# Reading a minibinder's interface with a receiver domain

The binder covered a largely hydrophobic patch on its target, formed by one helix face and a stretch near the C-terminus, with two glutamates along one edge. The target was a response regulator receiver domain protein from Nitrosocosmicus, and the binder was a 93-residue minibinder.

Target sequence: MKCIKNGPLQSKQVIDAQFLMKKDLEQVKILIAEAESELLFLFRTYLTSLGMSIKTANSGDEALDYFNDSKRKNRPYNAIVLDTHLNNPTGLDVAKRIHSEKPDQKMLIVTTTPKEYLPAECLKTAGIEDKDILTMPFRLSKLVTALKN

Starting binder sequence: GLSKEAGKAYIKDEDGQVESEEFFNAPADRLIELVKNKPEGALILIARIVQLFPEEVVKEILRRAIKRSKEFKEFLKKEGPEYFGGLLADVLQ

The two are predicted to dock like this:
Amino acid sequence: MKCIKNGPLQSKQVIDAQFLMKKDLEQVKILIAEAESELLFLFRTYLTSLGMSIKTANSGDEALDYFNDSKRKNRPYNAIVLDTHLNNPTGLDVAKRIHSEKPDQKMLIVTTTPKEYLPAECLKTAGIEDKDILTMPFRLSKLVTALKN
Amino acid sequence: GLSKEAGKAYIKDEDGQVESEEFFNAPADRLIELVKNKPEGALILIARIVQLFPEEVVKEILRRAIKRSKEFKEFLKKEGPEYFGGLLADVLQ
């Protein structure tokens, strides 16, 4: 339950603001696939603190398992964040598989590889545009902004 | 102070609030735990914190870990100069 600055007083303006916040509090569900434990910790910790529901995977196979589970249960992720340096399969391979099965799935790529060295054909096949790629280093606020779009 | 404002400015929250203390304490606690259990992980976490956060935020996180753990402070004095150079001068004073 959220506290309002004025507490017990309920004006029409306060009630309207609470209604709008309740309407905007629909929980954003994110799958994050990252093989590095400490980077995954930072992503999960801060995104959860912002009210997002975070499912984590540390391999490409695990990410695909969770994606397939979300399809079976008809509970799609609002976005899937994939590090390119996943193993078995790689993050871009995961992105290609997801795109082929659900072309409208929002995906973000996180990478330490400069964009010009990423395989352009893989990006095109995965439906990944330049705006969907976050090249480290980046400020965590940039990830948050990209997820909320 | 300045660190509190830096923390709030870094996390933009229009519909929800993240308390500034939790913002700094979570990674500091993780660093303290890592030094005890997986010290190479502490170096990795510091590197990622440096990449993801402004310098003022990084310094506050490190100062909290230093204040709360003598073991982390000694670890940082021993291992930090090789990996982080002058970044750590301010926080180890």

The binder's third helix laid L45, I49 and L52 against target L42, while its second helix reached target F41 and Y46. At the acidic edge, binder R30 paired with target E38, and binder R48 with target E36.

All structures and binding changes were computed rather than measured, reflecting a model's assessment of each interface. Each candidate carried one replacement in the working design, meaning the best design so far, and was compared with it.

## 1. R30->E

With R30->E, the binder was predicted to bind far more loosely. In the second helix, R30 had formed a salt bridge with target E38 and rested against target F41. The candidate had no reliable pose, plausibly because glutamate brought a negative charge toward an acidic surface.

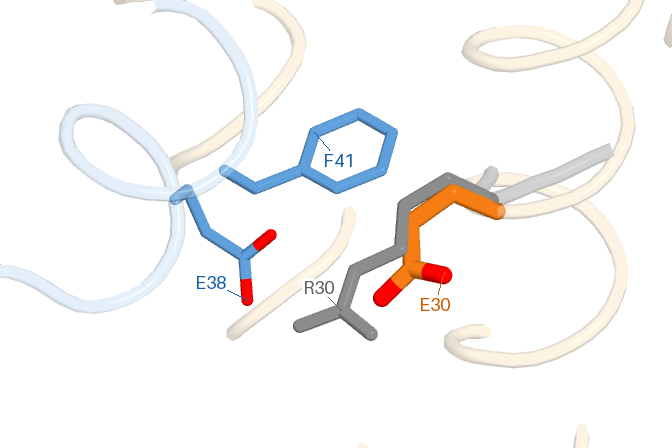
R30->E near target E38 and F41, with the old side chain gray, the new one orange and target residues blue. Only one of the repeated predictions is pictured each time, with dashes for its possible hydrogen bonds; only those that persist from model to model count as bonds in the text.

## 2. R30->P

If R30->P were made, binding would probably be severely compromised. The model could not place this candidate with confidence. Proline lacks both arginine's reach toward target F41 and a backbone amide hydrogen, so it may have removed a contact and distorted the helix as well.

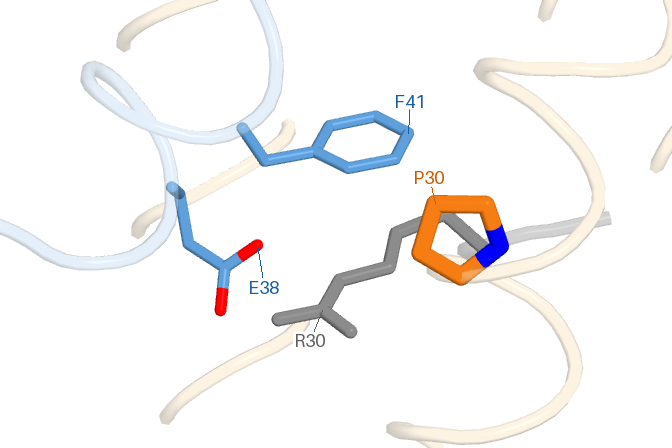
R30->P beside target E38 and F41.

## 3. L45->R

When we introduced L45->R, we saw much looser predicted binding. L45, in the third helix, had packed against target E38 and L42, and no dependable pose emerged with arginine. Although a glutamate lay nearby, burying a charge against target L42 probably cost more than any pairing could repay.

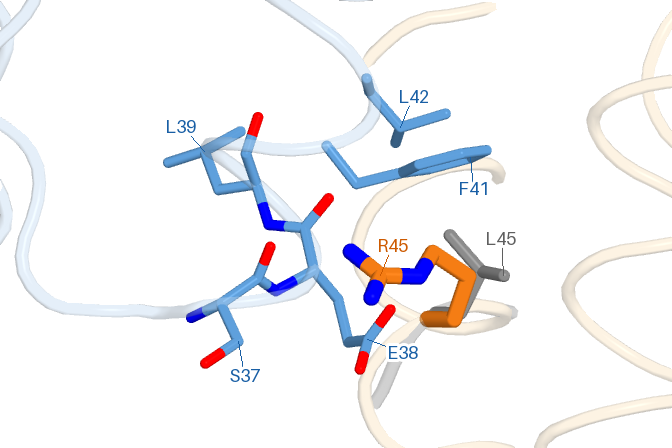
L45->R among target E38, L39, F41 and L42.

## 4. L52->K

With L52->K in place, the binder fell far below the working design in predicted binding. Late in the third helix, L52 had nestled against target L42, F43 and F138, with a backbone hydrogen bond to target L140. Lysine gave no trustworthy pose, presumably because these nonpolar neighbors could not replace the water around its charge.

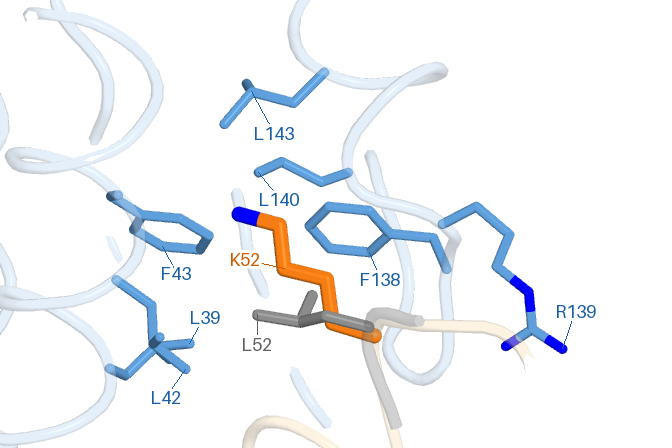
L52->K among target L42, F43, F138 and L140.

## 5. I44->V

According to the structural model, I44->V left binding about the same. Valine, one carbon smaller, preserved this third-helix position's packing against target E38. A hydrogen bond between binder Q51 and target R139 disappeared at no evident cost. The starting sequence remained the working design.

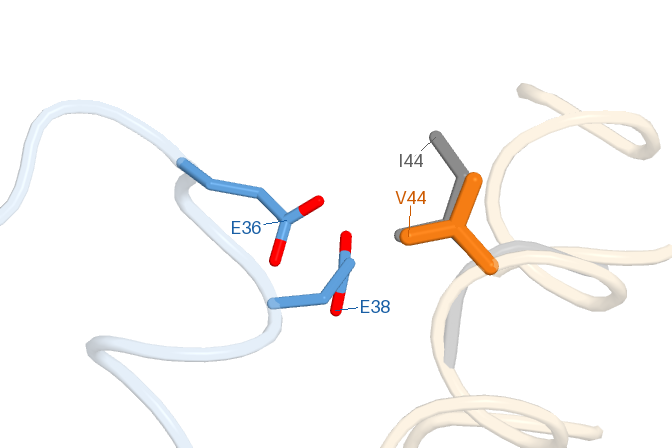
I44->V beside target E36 and E38.

## 6. R30->K

Applied to the working design, R30->K favored predicted binding. Lysine kept the packing against target F41 but gave up the salt bridge to target E38. The binder shifted, its L34 left that glutamate, and its loop residue K38 took over the salt bridge.

The benefit may therefore have come from the new seating of the whole binder, a reminder that a conservative replacement can rearrange contacts elsewhere. K30 was carried forward.

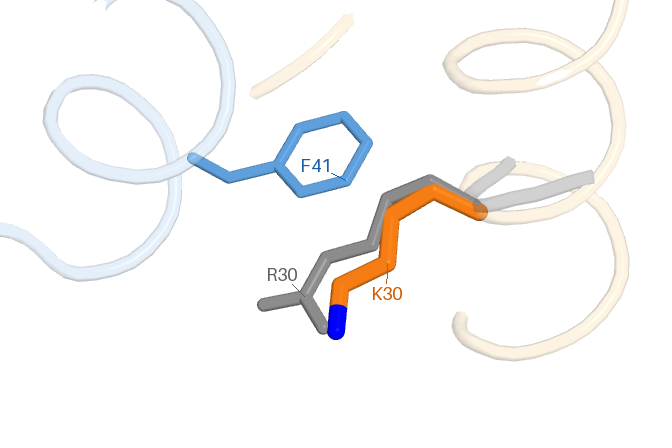
R30->K beside target F41.

## 7. A9->Q

Once A9->Q was made, the binder was expected to bind much as before. The pose moved, but neither residue at this first-helix position held a steady target contact. Glutamine apparently had no partner across the interface, and A9 stayed.

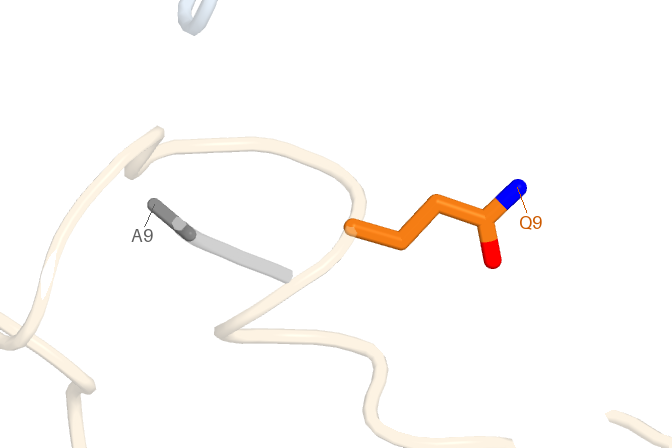
A9->Q, with no target residue close enough to draw.

## 8. A6->L

If A6->L were made, binding would probably suffer greatly. A6, also in the first helix, had made no lasting target contact, yet the candidate could not be placed reliably. The contacts did not explain this result, although a bulkier side chain might have disturbed the binder's own packing.

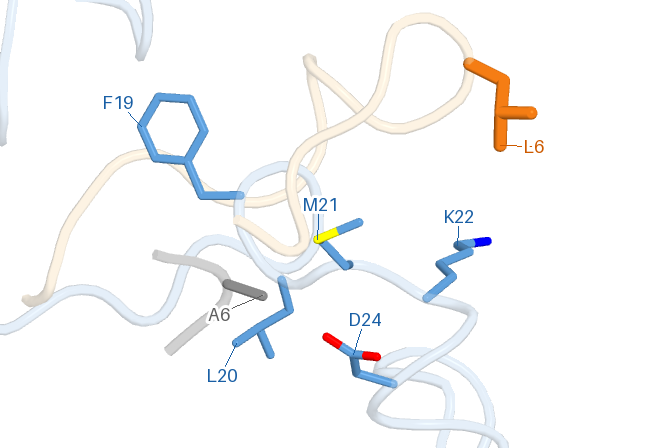
A6->L with target F19, L20, M21, K22 and D24.

## 9. A9->V

When we introduced A9->V, predicted binding held steady. The binder shifted, but valine engaged the target no more than alanine had. Tolerance of both a polar and a branched nonpolar residue suggested that position 9 mattered little to the interface. Alanine was retained.

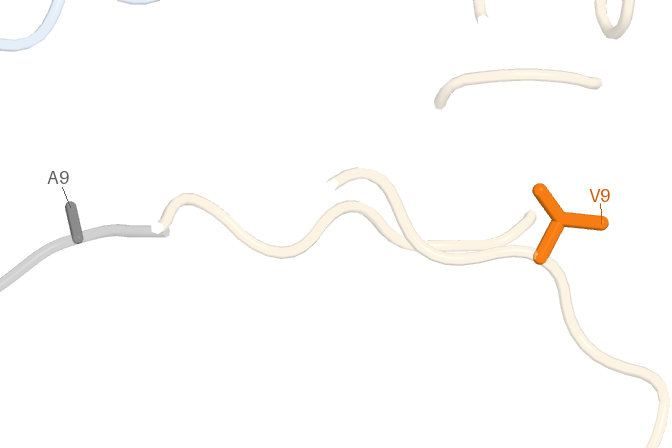
A9->V, with no target residue within drawing range.

## 10. L52->F

With L52->F in place, the binder was predicted to underperform the working design. Phenylalanine kept leucine's contacts with target L42, F43, M136 and F138 and the backbone bond to target L140, and added packing against target L39 and L140. However, the pose shifted and binder Q51 lost contact with target M136. The ring probably fitted less well despite touching more residues, and L52 stayed.

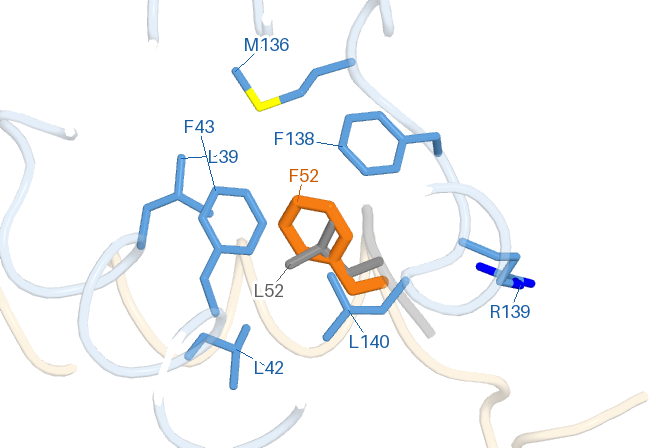
L52->F among target L39, L42, F43, M136, F138 and L140.

## 11. R48->M

According to the model, R48->M sharply decreased binding. R48 had reached from the third helix to form a salt bridge with target E36, and the candidate had no convincing pose. Methionine is long but uncharged, which suggested that arginine's charged tip was what mattered here.

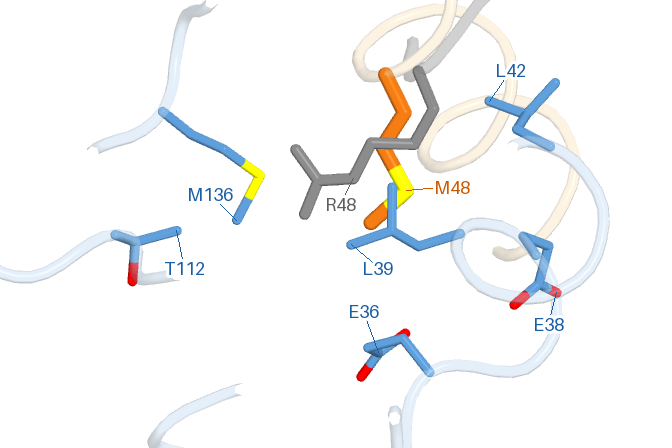
R48->M near target E36, E38, L39 and M136.

## 12. Y10->F

Applied to the working design, Y10->F was computed to be binding-neutral. In the starting design, this first-helix tyrosine had touched target L140, but by now it had no steady contact. Neither did phenylalanine in its shifted pose. The hydroxyl seemed dispensable, though with nothing gained, Y10 remained.

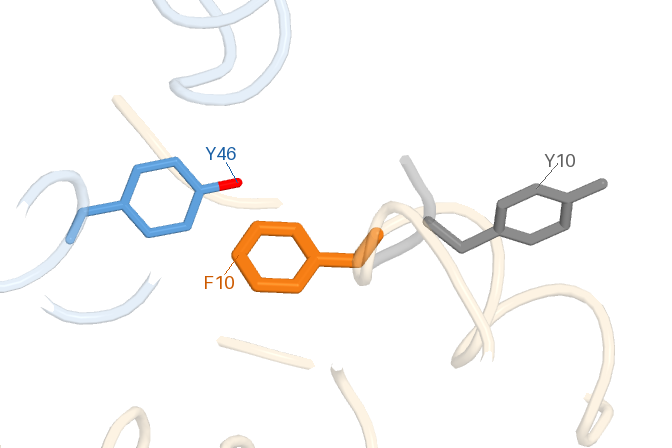
Y10->F with target Y46.

## 13. I49->Y

Once I49->Y was made, the binder was predicted to hold the target far more loosely. I49 had packed from the third helix against target L42, and tyrosine left the pose uncertain. Its large, polar-tipped ring probably did not fit a space suited to an aliphatic side chain.

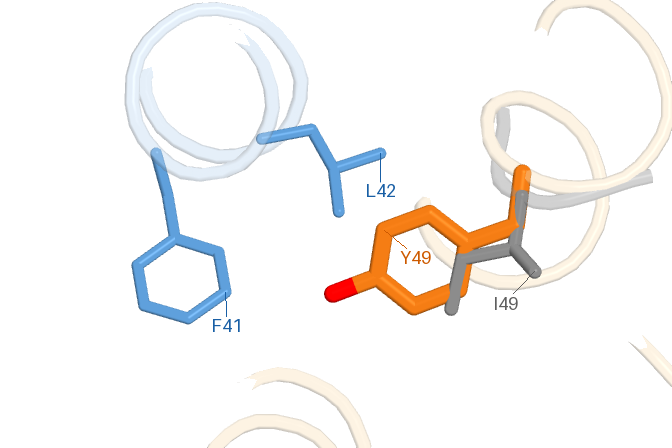
I49->Y beside target F41 and L42.

## 14. I49->L

If I49->L were made, binding would probably be improved. Leucine packed against target L42 as isoleucine had, in a shifted pose, so the contacts alone did not explain the gain. Leucine has the same size but branches farther from the backbone, which may have suited both the helix and the local fit. L49 joined K30 in the working design.

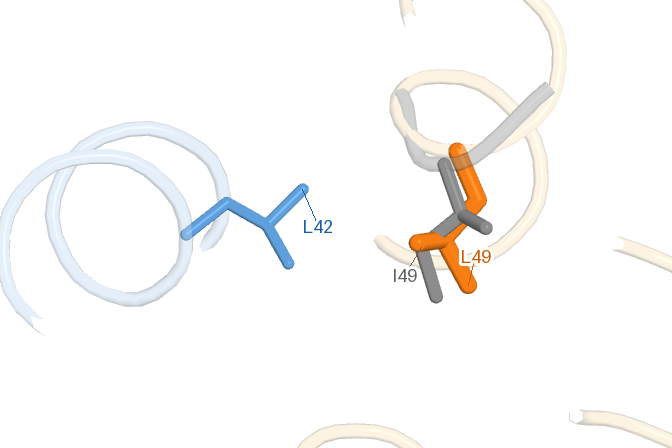
I49->L beside target L42.

## 15. F53->A

When we introduced F53->A, we saw little change in modelled binding. F53, in the loop after the third helix, had covered target Y46 and L140, whereas alanine only grazed target R139. As the pose moved, binder F23 reached target L140, and binder P27 met target F41 and L42. These contacts may have compensated for the missing ring. F53 was kept.

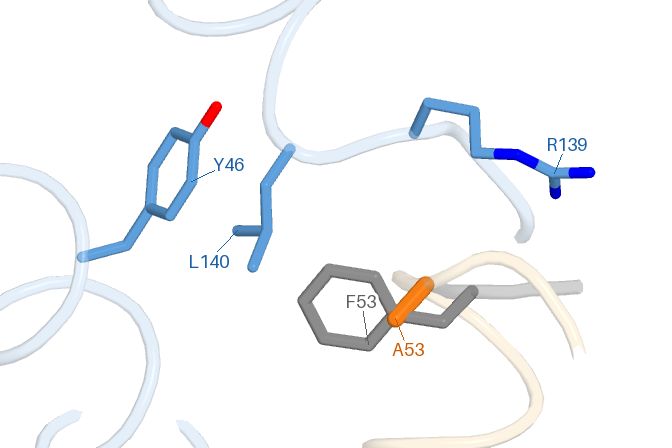
F53->A near target Y46, R139 and L140.

## 16. L52->Y

With L52->Y in place, predicted binding fell far short of the working design's. Tyrosine gained packing against target L39, P137 and L140, but lost leucine's contact with target L42 and its backbone bond to target L140. In the shifted pose, binder Q51 also lost its packing against target M136 and its backbone bond to target F138.

New contacts from binder P27 to target T45 and binder F53 to target L42 did not make up the difference. The hydroxyl probably aggravated the poor fit inferred for phenylalanine, and L52 remained.

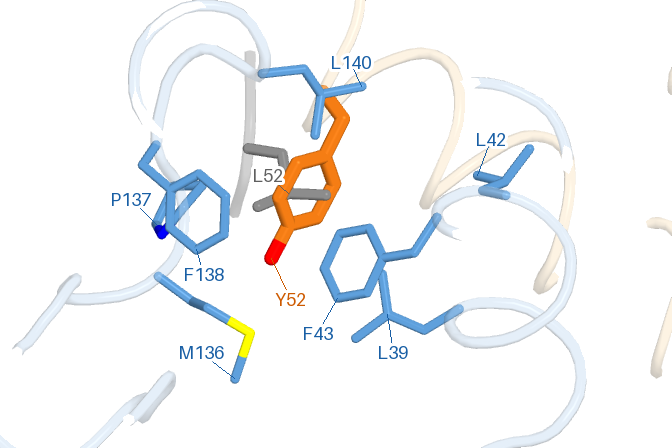
L52->Y among target L39, L42, F43, M136, P137, F138 and L140.

## 17. I44->V

According to the model, I44->V left binding essentially unaffected, this time alongside K30 and L49. Both isoleucine and valine packed against target E36 and E38, although the pose shifted. The extra carbon again seemed unimportant, and the replacement was not carried forward.

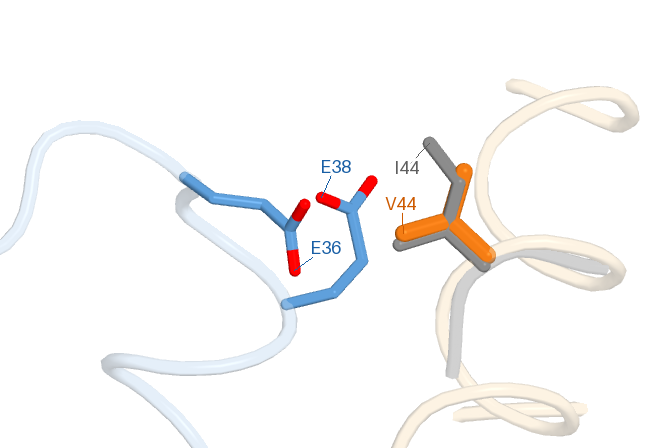
I44->V next to target E36 and E38.

## What this target wants from a binder

The best design combined R30->K and I49->L. It had a confidently modelled interface and was predicted to bind better than the start.

Final binder sequence: GLSKEAGKAYIKDEDGQVESEEFFNAPADKLIELVKNKPEGALILIARLVQLFPEEVVKEILRRAIKRSKEFKEFLKKEGPEYFGGLLADVLQ

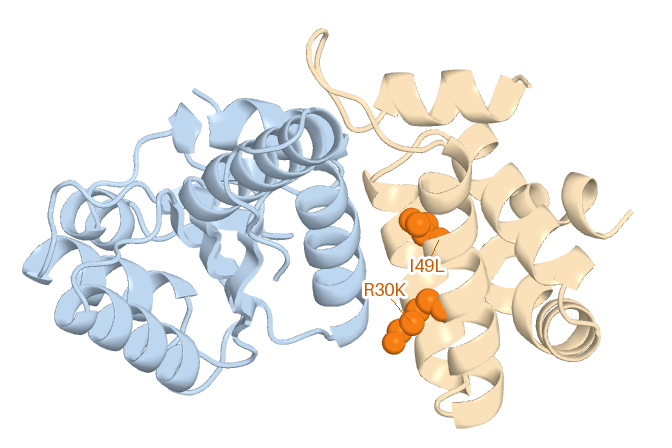
The final complex, with the target pale blue, the binder pale orange and the side chains changed by R30->K and I49->L as orange spheres.

The predictions favored an aliphatic core, with binder leucines 45, 49 and 52 gathered around target L42. Beside it, binder Q51 and L52 made backbone hydrogen bonds to target F138 and L140, respectively. At the acidic edge the predictions favored positive partners, with binder R48 meeting target E36 and binder K38 meeting target E38. Lysine was the best residue tried at binder position 30, against target F41.

Binder F23, P27 and F53 covered target Y46, although the ring of F53 appeared dispensable. Binder positions 9, 10 and 44 also tolerated the replacements tried.

On the binder, the predictions argued against positive charge at 45 or 52, aromatic rings at 49 or 52, glutamate or proline at 30, losing the charge at 48, and enlarging A6 to leucine. Overall, they rewarded side chains of suitable size and chemistry over those that simply touched more of the target.